Scientist: The target is a bacterial DUF1905 domain-containing protein: MEGITVTVPLWRWQPATAPGAWYFVAIEGDAADRVRLAAISGQWLDGLRGFGSARVEARIGDSSWTTSVFPHRESGGWLLPVKAAIRKAEGLGEGDAVTVTVSL

The starting antibody Fv, numbered sequentially along each chain, is: VH: EVQLVQSGAEVKKPGSSVKVSCKASGYTGSDDYASWVRQAPGQGLEWMGEILLLYGLPYYAQKFQGRVTITADESTSTAYMELSSLRSEDTAVYYCARSQPGEVYFQYWGQGTLVTVSS VL: NFMLTQPHSVSESPGKTVTISCTRSSGSILLYSVQWYQQRPGSAPTTVIYRDDKRASGVPDRFSGSIDSSSNSASLTISGLKTEDEADYYCQSNDFITYVIVFGGGTKLTVL

Colleague: All the structures and binding effects we discuss are computed predictions, not measurements.

Scientist: On the heavy chain (HC), Tyr59 in CDR-H2 rests against target Phe51 and Pro71 and hydrogen-bonds to the Pro71 backbone. Does HC Y59F raise binding?

Colleague: It doesn't; it lowers predicted binding, so the starting design remains the current lead. The variant has no reliable pose from which to read contacts. Phenylalanine lacks only the hydroxyl, which suggests that the hydrogen bond matters.

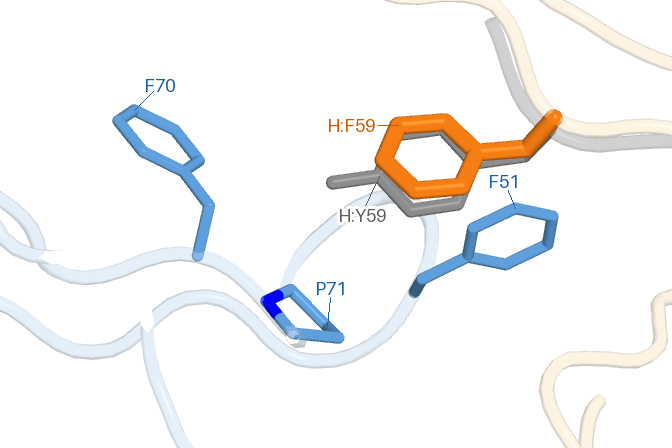
HC Y59F laid onto the earlier design's pose, with the old side chain gray, the new one orange, and target Phe51, Phe70 and Pro71 blue. These views use one predicted model apiece and draw its polar contacts as dashes; the discussion ignores those that don't recur across predictions.

Scientist: HC Y59L puts leucine in place of that same tyrosine beside target Phe51 and Pro71. Does it weaken binding?

Colleague: Yes, it is predicted to, and we keep the tyrosine. Again the binder's placement is uncertain. Leucine is hydrophobic, but it probably cannot stand in for a long ring with a polar tip.

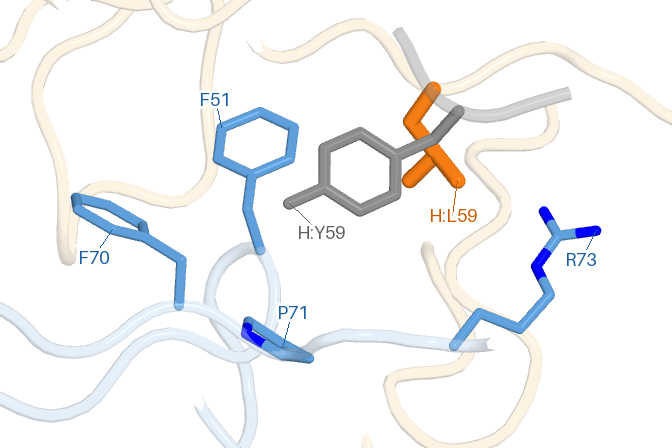
HC Y59L with target Phe51, Phe70, Pro71 and Arg73.

Scientist: On the light chain (LC), Phe96 in CDR-L3 contacts target Ile40, Leu48 and Gly52. Is it true that the LC F96L variant binds more poorly than the current lead?

Colleague: No, predicted binding is comparable, and the lead stands. The leucine lies against target Arg36 and makes a backbone hydrogen bond with it, while HC Leu54 loses its packing against target Trp22. The gains and losses may roughly cancel.

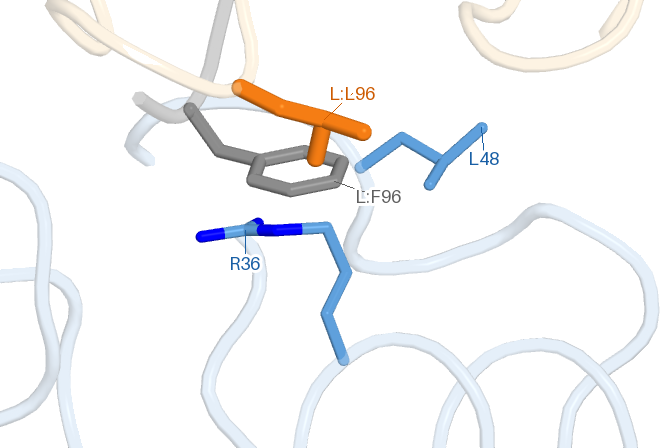
LC F96L with target Arg36 and Leu48, the old binder laid onto the new pose.

Scientist: HC Ser99, in CDR-H3, has no consistent contact with the target. With HC S99R, does the binder become less sticky?

Colleague: No, it is predicted to become much stickier, and this variant becomes the current lead. The arginine reaches target Phe51, and HC Val104 gains a contact with that ring too. Arginine's long chain and flat guanidinium group can lie against an aromatic face, so the likely benefit is covering a surface that serine is too short to reach.

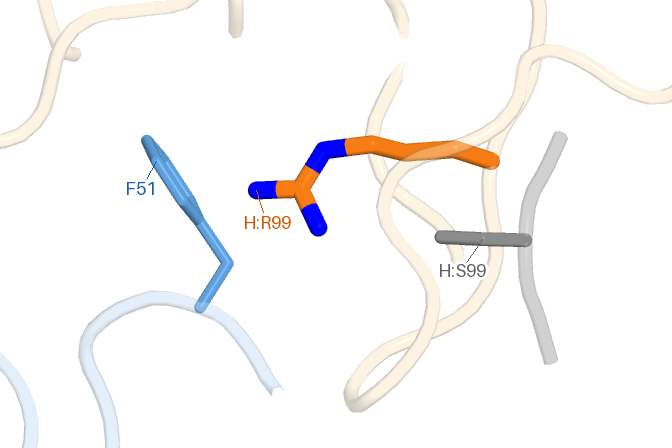
HC S99R with target Phe51.

Scientist: HC Gly56, in CDR-H2, only grazes target Trp13 and Pro15. How does HC G56Y compare with the current lead?

Colleague: It probably outperforms it, and the lead now carries both HC S99R and HC G56Y. The tyrosine settles against Pro15, Thr17, Ala18 and Pro19 in a target loop, and against target Trp22. A broad ring suits proline and tryptophan surfaces, and it plausibly fills space that glycine leaves empty.

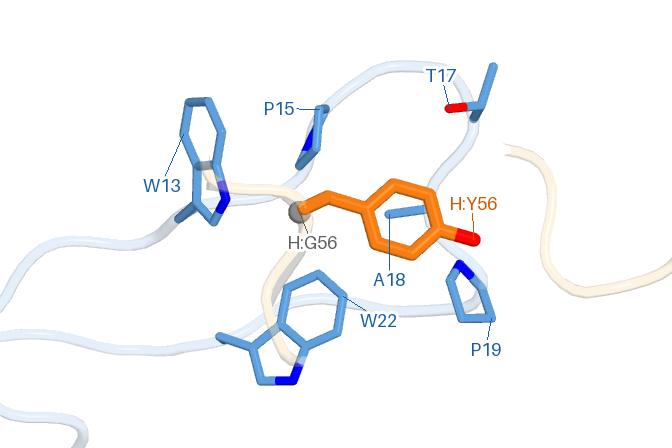
HC G56Y with target Trp13, Pro15, Thr17, Ala18, Pro19 and Trp22.

Scientist: In this lead, HC Tyr59 touches target Pro71 and hydrogen-bonds to its backbone. Does HC Y59F hurt or help in this background?

Colleague: It hurts predicted binding badly and is set aside. Phenylalanine loses the hydrogen bond and scarcely reaches Pro71, although HC Pro58 picks up a contact with target Trp13. I infer that the hydroxyl both links to the target backbone and holds the ring in position.

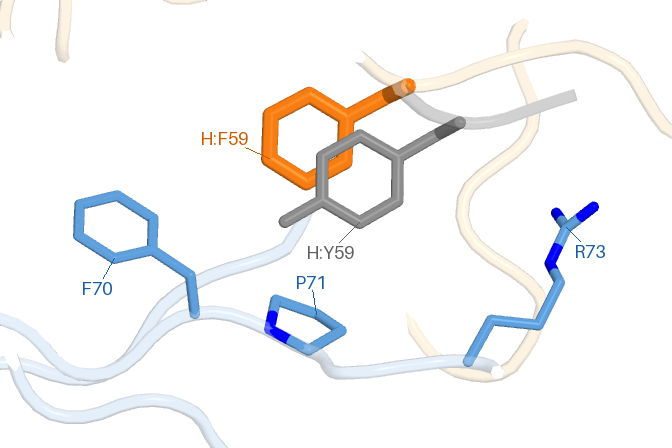
HC Y59F with target Phe70, Pro71 and Arg73.

Scientist: LC Thr98, in CDR-L3, just brushes target Arg73. Does LC T98I raise binding?

Colleague: It doesn't; computed binding is flat, so threonine stays. Isoleucine has the same marginal contact with Arg73. This position seems too peripheral for a more hydrophobic side chain to bury anything useful.

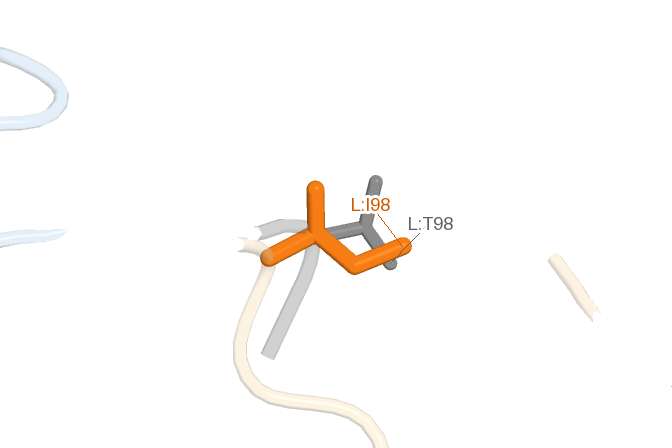
LC T98I, with no target residue close enough to be drawn.

Scientist: HC Y59I puts a branched aliphatic side chain where tyrosine bonds to target Pro71. Does that weaken binding?

Colleague: Yes, the predicted loss is large, and the lead is unchanged. Isoleucine contacts target Arg73 instead, giving up both the packing and the hydrogen bond at Pro71. It has no side-chain donor and is probably too short to fill tyrosine's place.

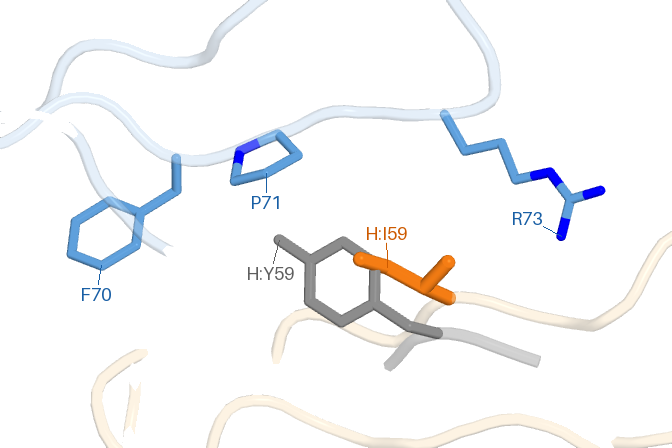
HC Y59I with target Phe70, Pro71 and Arg73.

Scientist: HC Y59W brings a larger ring to that same contact with target Pro71. Would you say this variant binds more poorly than the current lead?

Colleague: Yes, it is expected to, so Tyr59 stays, though the drop is smaller than with phenylalanine or isoleucine in this background. Tryptophan leans on target Arg73, and LC Phe96 gains a contact with target Arg36. That packing may compensate in part, but the indole NH apparently cannot reproduce the hydroxyl's bond to Pro71.

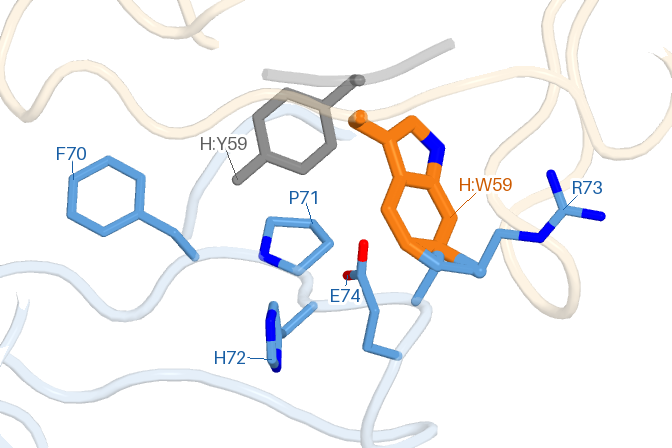
HC Y59W with target Phe70, Pro71, His72, Arg73 and Glu74.

Scientist: LC Ile29, in CDR-L1, makes only glancing contact with target Arg49. Does LC I29V leave the binder less sticky?

Colleague: No, it is modelled as about equally sticky, and we keep the current lead. Valine likewise only skims Arg49. Elsewhere, LC Leu31 gains a contact with target Ile40 and LC Tyr99 with target Gly52, while HC Val104 loses target Phe51. The one carbon removed probably contributes little to the interface.

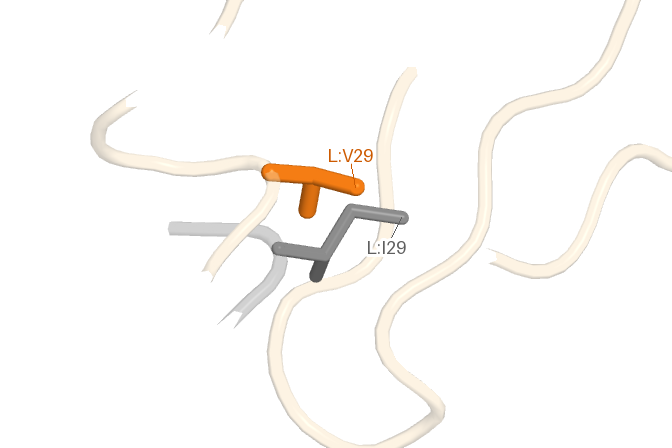
LC I29V, with no target residue near enough to appear.

Scientist: HC Tyr55, in CDR-H2, sits among target Trp22, Phe24, Phe70 and Pro81 and has a backbone hydrogen bond with target Trp13. How do you rate HC Y55W against the current lead?

Colleague: It probably underperforms by a wide margin and isn't carried forward. Tryptophan keeps the same partners and the same hydrogen bond, so the contacts don't explain the loss. One possibility is that this aromatic pocket fits a single ring closely and takes the larger indole only with strain.

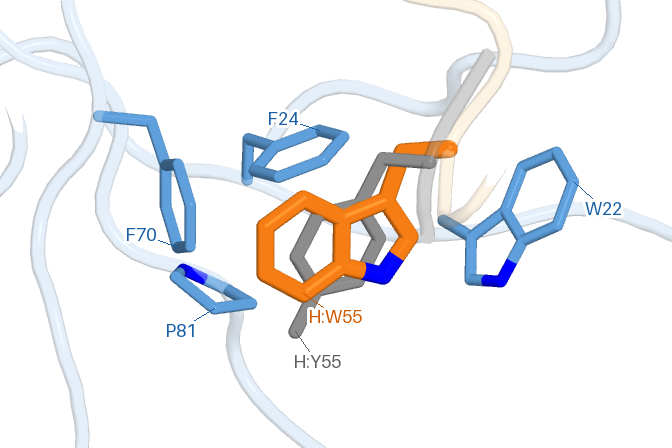
HC Y55W with target Trp22, Phe24, Phe70 and Pro81.

Scientist: LC Tyr99, in CDR-L3, lies against target Phe51 and Arg73. Does LC Y99R hurt or help binding?

Colleague: It hurts, according to the prediction, so the tyrosine is retained. The arginine touches target Pro71 in place of both former partners, and LC Phe96 gains a contact with target Trp78. The likely costs are the lost aromatic packing and a positive charge placed near target Arg73.

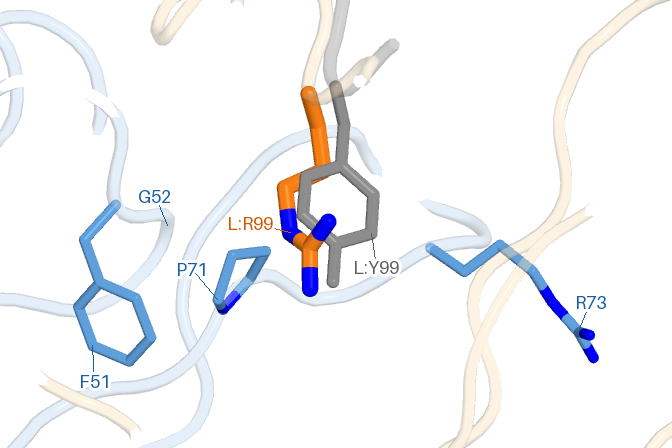
LC Y99R with target Phe51, Gly52, Pro71 and Arg73.

Scientist: HC Tyr56 covers target Pro15, Thr17, Ala18, Pro19 and Trp22. Does HC Y56I raise binding?

Colleague: It doesn't; predicted binding falls, and Tyr56 stays. Isoleucine holds on to Pro15, Ala18 and Trp22 but loses Thr17 and Pro19. Hydrophobicity alone seems insufficient here, and the ring's reach across the target loop probably matters.

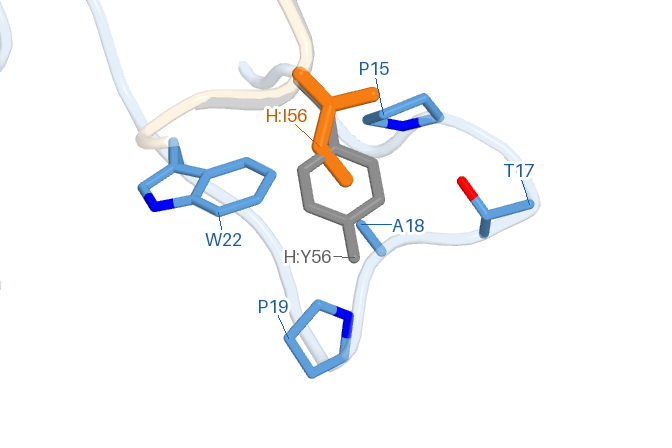
HC Y56I with target Pro15, Thr17, Ala18, Pro19 and Trp22.

Scientist: LC Asp52, in CDR-L2, forms a salt bridge with target Arg49. Does LC D52L weaken binding?

Colleague: No, computed binding looks unaffected, and the lead stays as it is. Leucine finds no stable target partner, and HC Val104 loses its contact with target Phe51. Salt bridges often yield little net energy because both charges interact well with water when apart, which may be the case here.

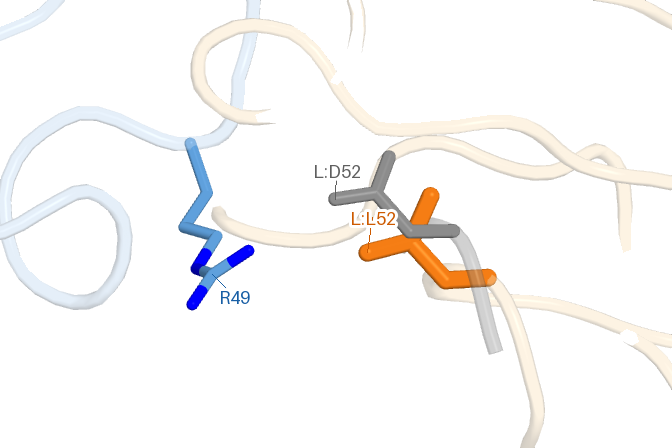
LC D52L with target Arg49.

Scientist: HC Leu52, in CDR-H2, presses against target Phe70. Is it true that the HC L52I variant binds more poorly than the current lead?

Colleague: Yes, that is the prediction, so leucine stays. Isoleucine still touches Phe70, leaving no explanation in the contacts alone. Moving the branch closer to the backbone may worsen the fit against the ring or disturb the CDR loop.

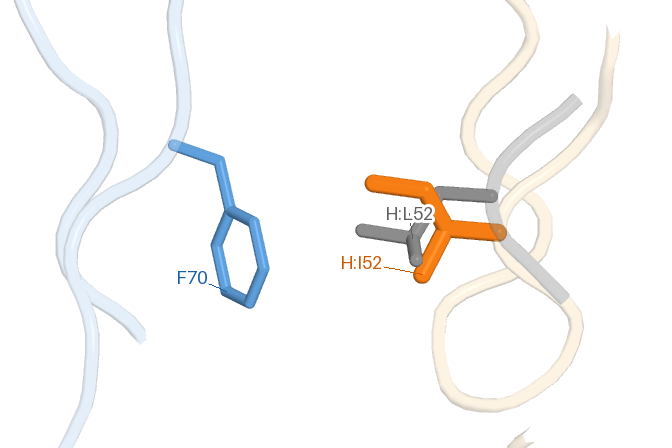
HC L52I with target Phe70.

Scientist: Which design comes out best overall?

Colleague: The one carrying HC S99R and HC G56Y. It has a confidently modelled interface and is predicted to bind far better than the start. Its sequence is: VH: EVQLVQSGAEVKKPGSSVKVSCKASGYTGSDDYASWVRQAPGQGLEWMGEILLLYYLPYYAQKFQGRVTITADESTSTAYMELSSLRSEDTAVYYCARRQPGEVYFQYWGQGTLVTVSS VL: NFMLTQPHSVSESPGKTVTISCTRSSGSILLYSVQWYQQRPGSAPTTVIYRDDKRASGVPDRFSGSIDSSSNSASLTISGLKTEDEADYYCQSNDFITYVIVFGGGTKLTVL

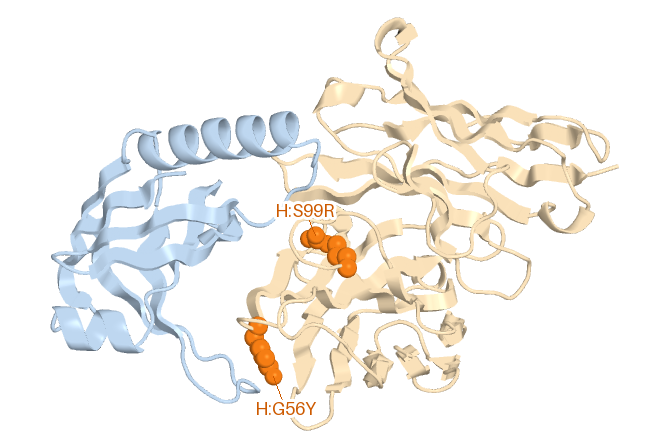
The whole final complex, with the target pale blue, the binder pale orange, and side chains that differ from the start as orange spheres.

Scientist: What does this target want from a binder?

Colleague: The predictions favor closely fitted cover for its aromatic and proline surfaces. In CDR-H2, that means HC Tyr55 among target Trp22, Phe24, Phe70 and Pro81, HC Tyr56 across the target loop from Pro15 to Pro19, and HC Leu52 against target Phe70. HC Tyr59 beats every replacement tried, probably because its hydroxyl bonds to the target's Pro71 backbone.

Target Phe51 is the other focus, surrounded in the final model by HC Val104 and LC Asn94, Phe96, Tyr99 and Ile101. The predictions prefer tyrosine to arginine at LC 99, and strongly prefer arginine to serine at HC 99. HC Arg99 touches Phe51 when introduced but is not a steady contact in the final model, so some of its benefit may come from shaping CDR-H3.

They argue against removing the hydroxyl at HC 59, enlarging the ring at HC 55, or putting isoleucine at HC 52 or HC 56. The light chain looks more tolerant at positions 29, 52, 96 and 98, where the substitutions tried leave predicted binding about the same, even when a salt bridge is lost.